# Ranking minibinder variants against a bacterial cytochrome c domain-containing protein

The target was a bacterial cytochrome c domain-containing protein.

Target sequence: MQRLNGMFGLAALGWVASFSALPAAAQALNERLQTCAACHGEDGNSKMEKIPSLAGQPEFFVLNQLVLMRENVRQVEQMMSFVKDLKDEEIQGLAQHYAGLKPMPTDETVDPALVKRGAELAQRLRCASCHGDGLEGREQMPRLARQRIDYMFEAMQAFRDNRRSGADTAMTAVIVGVSDQDLLALAHYASTK

Starting binder: MSDEEEKEREEFKEDVMKPADESFLEFIRYAKKELGGSDNEELFKELVKEFHDFLFELSMVLQ

Here is the predicted structure of the unmutated complex.
């Protein structure tokens, strides 16, 4: 709990006030988490079509994406109403929370033939050089391991086709010219990591 | 990743990335106050993109 002791030990007369402030702050973040969980899953592992899992995503990636969406630099229609009023402290708390959750395998059906092809493609495209050897992600590079197949497929299509607002042009350059069948293979492979 | 590589990456997160992200948030608060309610909305968004791109490149230092 990130904010457990921010007010401890300040004054005897302030004991009741400090105690009241701590529960209210934790309750406010918890309410935000419940809202996020409606789509992204209670444990950060999404069971909703095309809604990404956030469990185990790098803290800095989550923070920066929430900022980009809040500032309308990255436009994700379904997210905009939920992020526009997030305070900086709430963004930081959400990012820390999801980074600490355990990623679980997707509930989607995985095609072994696509996994094999995706593994060969991922090696050739050097996905691990940015996303880590287990595709676990680093700082600003998201975890791909155990992410939903349908989400990764659509996200890569959007990067390739320049349909994604915001930043992150590095992914566009990596997958330029990659066919839909090969993007789907990559998504199947990454989901099994 | 070895224990030494994991420790080095954790120190990089604390000593470099966390202060950089805090600076990003502070920059946005200041820039939004100065540019957010003006004809400079597109400039504001471009500066946010440039700062984010800097953070991305900074995160690549230990690659």
């Amino acid at each position: 709990m990130q904010r457990l002791n921010g007010m401890f030990g300040l004054a005897a007369l302030g004991w009741v006030a400090s105690f009241s402030a701590l529960p209210a702050a934790a309750q406010a973040l918890n309410e935000r988490l419940q809202t996020c969980a409606a789509c992204h899953g209670e444990d950060g592992n999404s069971k909703m079509e095309k809604i990404p899992s956030l469990a185990g995503q790098p803290e800095f990636f989550v923070l920066n994406q929430l900022v980009l969406m809040r500032e309308n630099v990255r436009q994700v229609e379904q997210m905009m109403s939920f992020v526009k009023d997030l305070k900086d402290e709430e963004i930081q708390g959400l990012a820390q929370h999801y980074a600490g959750l355990k990623p679980m395998p997707t509930d989607e059906t995985v095609d072994p033939a696509l996994v094999k092809r995706g593994a060969e493609l991922a090696q050739r495209l050097r996905c691990a050089s940015c996303h880590g050897d287990g595709l676990e992600g680093r700082e600003q590079m998201p975890r791909l391991a155990r992410q939903r197949i349908d989400y990764m497929f659509e996200a890569m299509q959007a990067f390739r086709d320049n349909r994604r607002s915001g930043a992150d042009t590095a992914m566009t350059a990596v997958i330029v010219g990659v066919s839909d069948q090969d993007l789907l293979a990559l998504a199947h492979y990454a989901s099994t990591k | 990743m070895s224990d030494e590589e994991e420790k080095e990456r954790e120190e990089f997160k604390e000593d470099v990335m966390k202060p950089a992200d805090e600076s990003f948030l502070e920059f946005i608060r200041y820039a939004k106050k100065e540019l957010g309610g003006s004809d400079n909305e597109e400039l504001f968004k471009e500066l946010v993109k440039e700062f984010h791109d800097f953070l991305f490149e900074l995160s690549m230092v230990l690659q």

All structures and binding effects here were computed, and experiments might show something different.

## Candidate 1: L25->T and S59->F

Binder L25, in helix 1, rested against target D88 and Q92, while binder S59, in helix 2, lay against target E139 and Q140. Together, the mutations appeared highly detrimental to predicted binding, and the starting binder remained the working design. No reliable bound arrangement emerged. Lost leucine packing or crowding by phenylalanine could have been responsible, but the effects could not be separated.

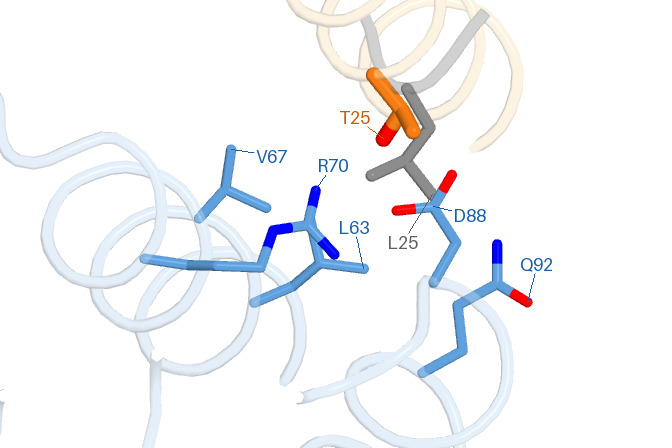
L25->T, with the old side chain in gray, the new one in orange, and target L63, V67, R70, D88 and Q92 in blue. Here and below, any dashes link polar atoms that lie close in one sampled model; only those that persist from model to model count as bonds in the text.

## Candidate 2: F56->V

In binder helix 2, F56 contacted target M141 and A170. The change was predicted to be neutral for binding and was not kept. Valine met target Q140 and D168 instead, while binder H52 lost its contact with target A167 and its hydrogen bond to target D168. Gains and losses may have roughly cancelled.

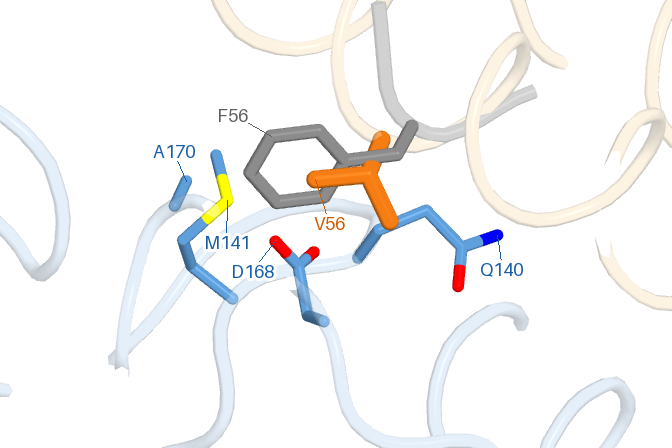
F56->V beside target Q140, M141, D168 and A170.

## Candidate 3: R9->N

Binder R9, in helix 1, formed a salt bridge with target E139 but also sat near the positive target R138. With asparagine introduced, the computed verdict was essentially no change, so arginine stayed. N9 made no lasting target contact, and binder A20 replaced D21 against target F60. Removing an attraction and a repulsion together plausibly left little net effect.

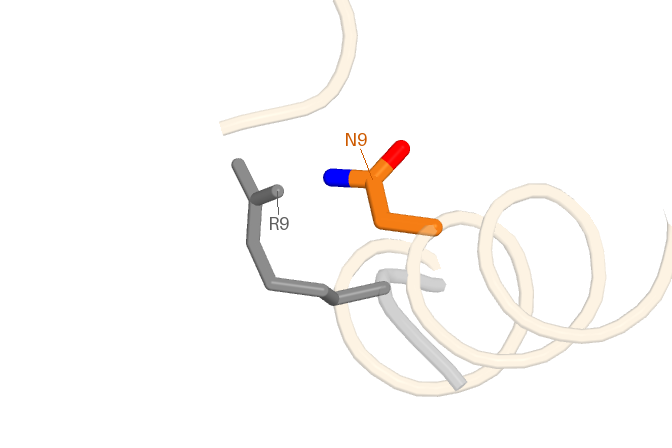
R9->N, with the old binder overlaid on the new pose and no target residue near enough to draw.

## Candidate 4: L55->S

L55, in binder helix 2, only grazed target N64 and Q140. Serine appeared detrimental to modelled binding and was dropped. It brushed target Q140 alone, and binder S59 lost contact with target E139. Despite its light contacts, leucine may have supplied useful bulk or steadied the helix, which serine tends to do poorly.

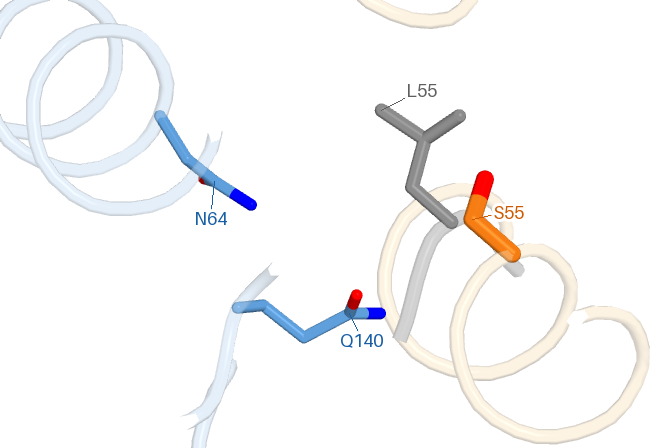
L55->S near target N64 and Q140.

## Candidate 5: F24->N

The ring of binder F24, in helix 1, lay against target N64 and V67. The mutation hurt predicted binding severely, and F24 was retained. The binder could not be placed on the target with any certainty. A small polar amide probably could not replace the broad nonpolar surface that covered this target helix.

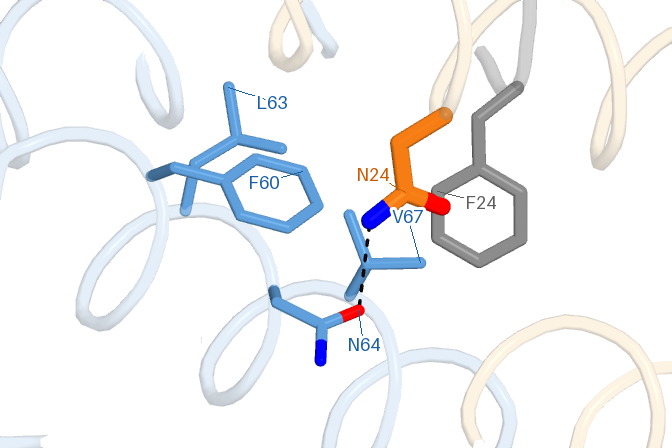
F24->N with target F60, L63, N64 and V67.

## Candidate 6: K45->R

Binder K45, in helix 2, ran alongside target loop residues N72 and V73. For arginine, the predicted verdict was impaired binding, so lysine stayed. R45 touched only target V73, although binder H52 gained packing and hydrogen bonds with target Q140. Since the charge was unchanged, the wider guanidinium group may simply have fitted this loop less well.

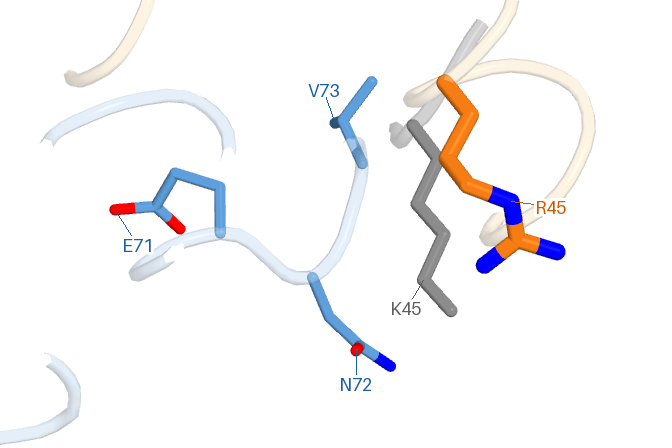
K45->R next to target E71, N72 and V73.

## Candidate 7: R29->I

R29, in binder helix 1, made a salt bridge with target D88. Isoleucine appeared strongly detrimental to computed binding and was discarded. It still touched target D88, but offered the carboxylate no countercharge, which likely contributed to the loss. Elsewhere, binder D21 came near the similarly negative target E139, and binder Q63 lost its hydrogen bond to target R138.

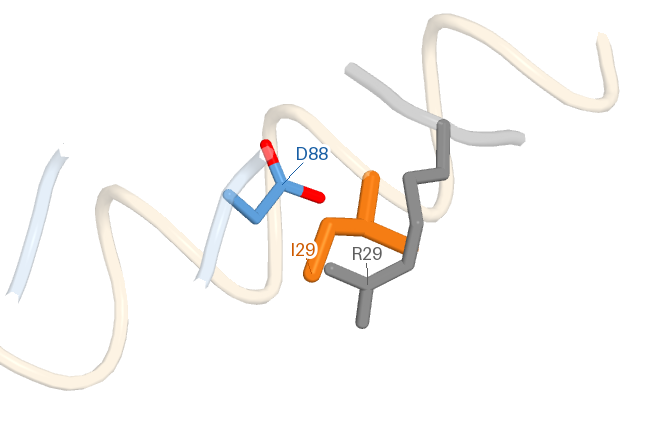
R29->I opposite target D88.

## Candidate 8: K13->H

Binder K13, in helix 1, leaned on target F60 and E139. The change helped predicted binding, and H13 entered the working design. Histidine stayed against target E139 and added a hydrogen bond to it, while its position no longer touched target F60 and binder K49 left target G166. The shorter, more rigid side chain may have held a donor where the glutamate could use it.

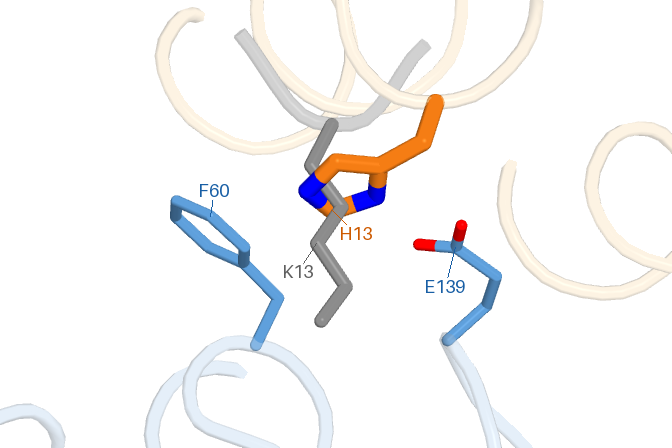
K13->H beside target F60 and E139.

## Candidate 9: R9->Y

In the updated working design, binder R9 lay against target R138, bringing like charges together. With tyrosine there, the modelled verdict was about the same binding, and the mutation was not adopted. Y9 contacted target R138 and E139 and hydrogen-bonded to the latter, while binder D21 gained a hydrogen bond to target N64. As asparagine had also been neutral, this position probably contributed little overall.

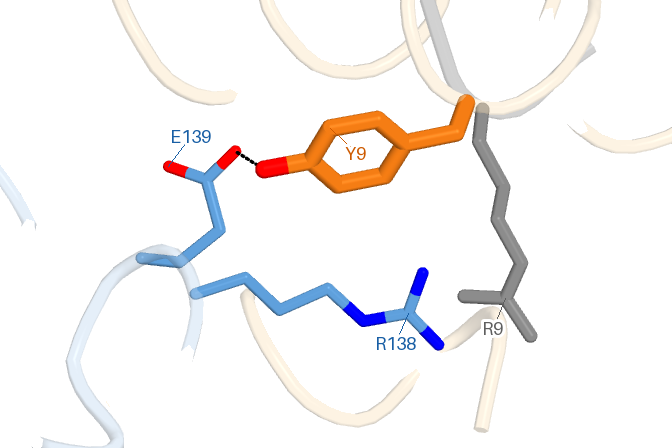
R9->Y near target R138 and E139, with the old binder overlaid on the new pose.

## Candidate 10: I28->V and F56->V

Binder I28, in helix 1, touched target V67, and binder F56 touched target M141, D168 and A170. The pair appeared beneficial to predicted binding, and both valines joined H13 in the working design.

V28 reached target V67 and E71, while V56 met target Q140 and D168. Binder K32 gained packing against target E71, and binder K49 contacted target G166 and hydrogen-bonded to the backbone of target A167. Binder L25 and S59 lost their packing against target D88 and Q140, respectively. Smaller side chains may have let the helices settle more favorably. F56->V alone had been neutral in the starting binder, but I28->V was never tested alone, so the gain may have needed both.

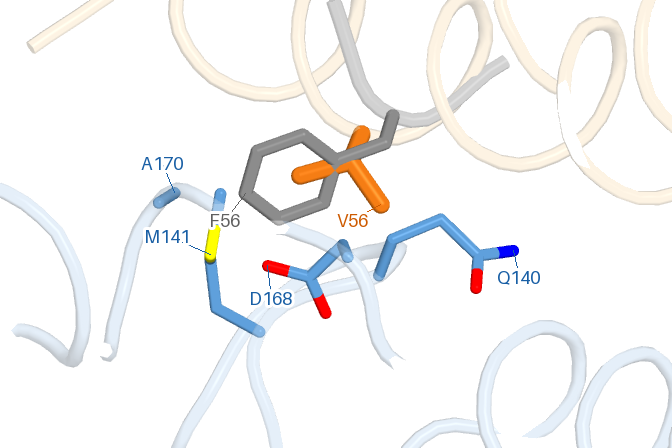
F56->V among target Q140, M141, D168 and A170.

## Candidate 11: F24->K

Binder F24 still covered target N64 and V67. The change hurt computed binding and was not carried forward. Lysine reached the same residues, and binder L25 regained target D88, so the contacts alone did not explain the decline. Taken with the asparagine result, it suggested that this patch preferred a broad hydrophobic ring to a polar or charged side chain.

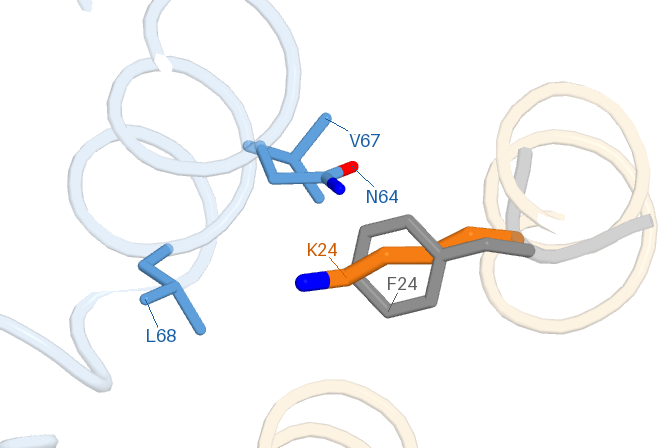
F24->K with target N64, V67 and L68.

## Candidate 12: K32->Y

K32, in binder helix 1, lay against target E71 and formed a salt bridge with it, close to the positive target R70. With tyrosine introduced, the predicted verdict was major impairment, so K32 stayed. Y32 found no stable partner and the binder shifted. Binder H13 and K18 left target F60, and binder V28 left target E71, although binder M60 gained target A170. The salt bridge had probably helped hold helix 1 in register.

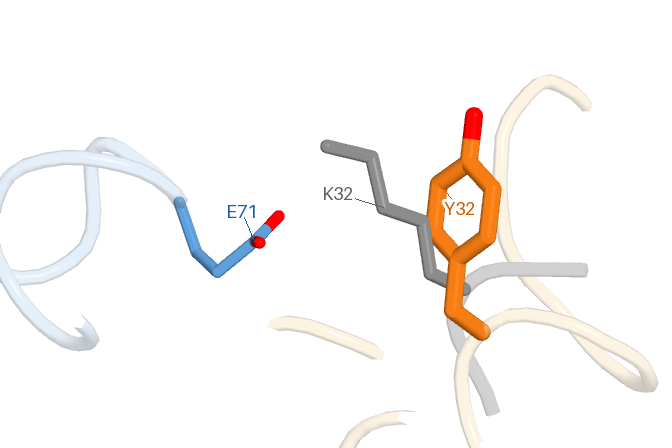
K32->Y opposite target E71.

## Candidate 13: D21->V

Binder D21, in helix 1, touched target F60 and hydrogen-bonded to target Q140, but sat near the negative target E139. Valine appeared beneficial to modelled binding and became part of the working design. It nestled against target F60 and L63, while binder M17 gained contact with target F60 and binder S59 with target Q140. Better hydrophobic packing and relief of charge repulsion likely outweighed the lost hydrogen bond.

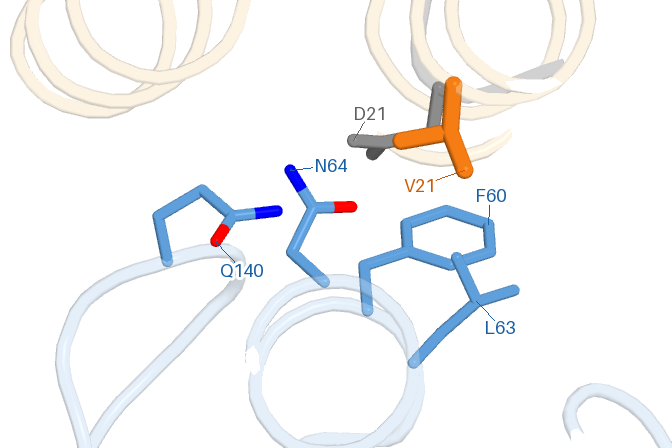
D21->V among target F60, L63, N64 and Q140.

## Candidate 14: L55->F

Binder L55 still made only glancing contact with target N64 and Q140. The change was predicted to hurt binding, and leucine was kept. Phenylalanine pressed more fully against both residues, so lost contacts were not the explanation. A rigid aromatic ring may have been too bulky beside these polar amides.

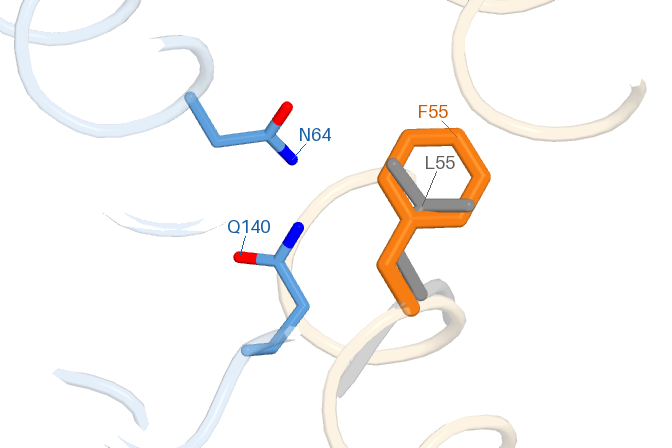
L55->F beside target N64 and Q140.

## Candidate 15: L55->Q

The same binder leucine, skimming target N64 and Q140, was replaced by glutamine. The computed verdict was no real change in binding, and the working design stood. Q55 hydrogen-bonded to target N64 and rested on target Q140, while binder D53 met target D168. The cost of stripping water from the amide may have offset these gains. With serine and phenylalanine both unfavorable, the position seemed to suit medium-sized, helix-friendly residues.

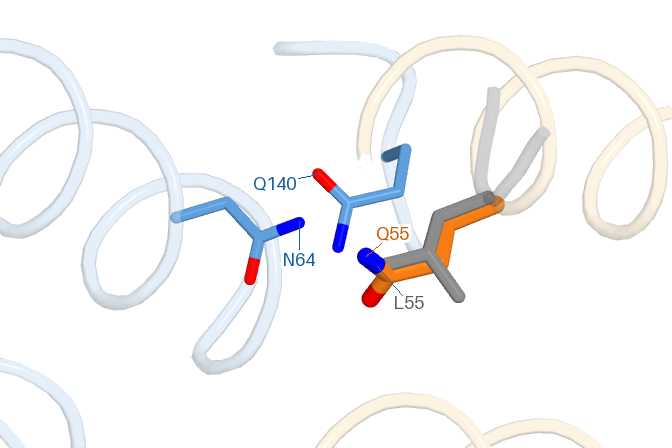
L55->Q with target N64 and Q140.

## Candidate 16: S59->T

Binder S59 touched target Q140 and hydrogen-bonded to its backbone. Threonine appeared inconsequential for predicted binding and was not adopted. It preserved that bond, added a backbone hydrogen bond with target R138, and contacted target E139 and M141, while binder L55 settled against target Q140. The shared hydroxyl probably did the useful work, with the extra methyl adding little.

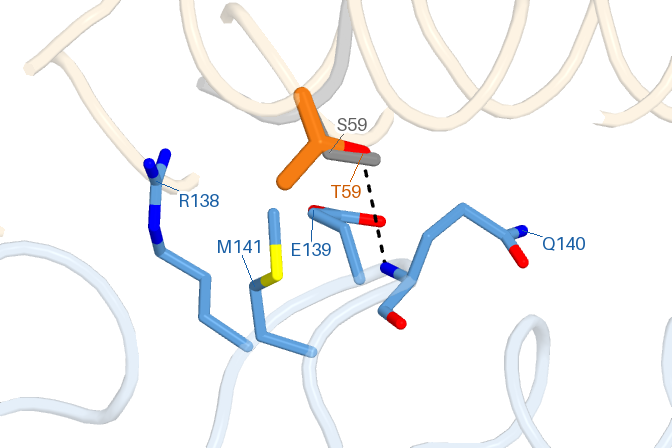
S59->T near target R138, E139, Q140 and M141.

## The resulting design: K13->H, D21->V, I28->V and F56->V

Candidate 13 was the best overall. Its predicted binding was far better than that of the starting binder, and its interface was modelled with confidence.

Final sequence: MSDEEEKEREEFHEDVMKPAVESFLEFVRYAKKELGGSDNEELFKELVKEFHDFLVELSMVLQ

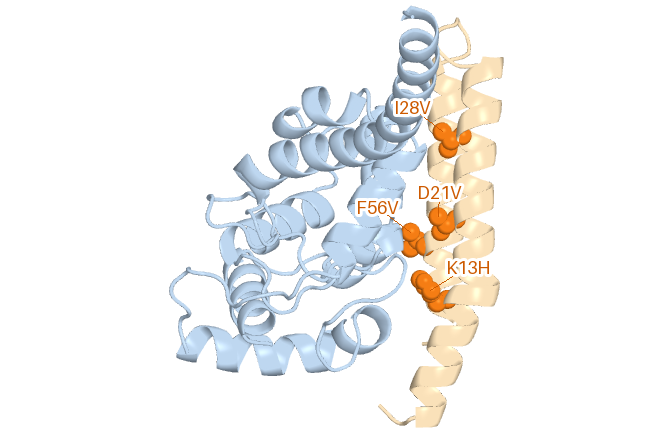
The whole final complex, with the target in pale blue, the binder in pale orange, and the side chains changed from the start as orange spheres.

## What the predictions favored against this target

Along binder helix 1, the predictions favored a hydrophobic face against target F60, L63 and V67. That meant a compact nonpolar residue at binder position 21 and an aromatic ring at 24, with binder M17 and L25 alongside. Valines at binder positions 28 and 56 were favored as a pair. Polar partners flanked this face: binder H13 hydrogen-bonded to target E139, and the positive binder residues R29 and K32 paired with target D88 and E71, respectively.

Binder helix 2 mostly met target loops. There the predictions preferred lysine to arginine at binder position 45, and accepted leucine or glutamine at 55 and serine or threonine at 59. Binder H52 hydrogen-bonded to target N64 in the final model, though it was never mutated to test its importance. Back in helix 1, binder position 9 tolerated both replacements tried.

The changes to avoid, by these predictions, were replacing either salt-bridging residue at binder positions 29 and 32 with an uncharged one, putting a polar or charged residue at 24, keeping aspartate at 21, going very small or aromatic at 55, and combining L25->T with S59->F. Extra contacts alone often brought no predicted gain, so matching side-chain size and charge to the local surface seemed the better guide.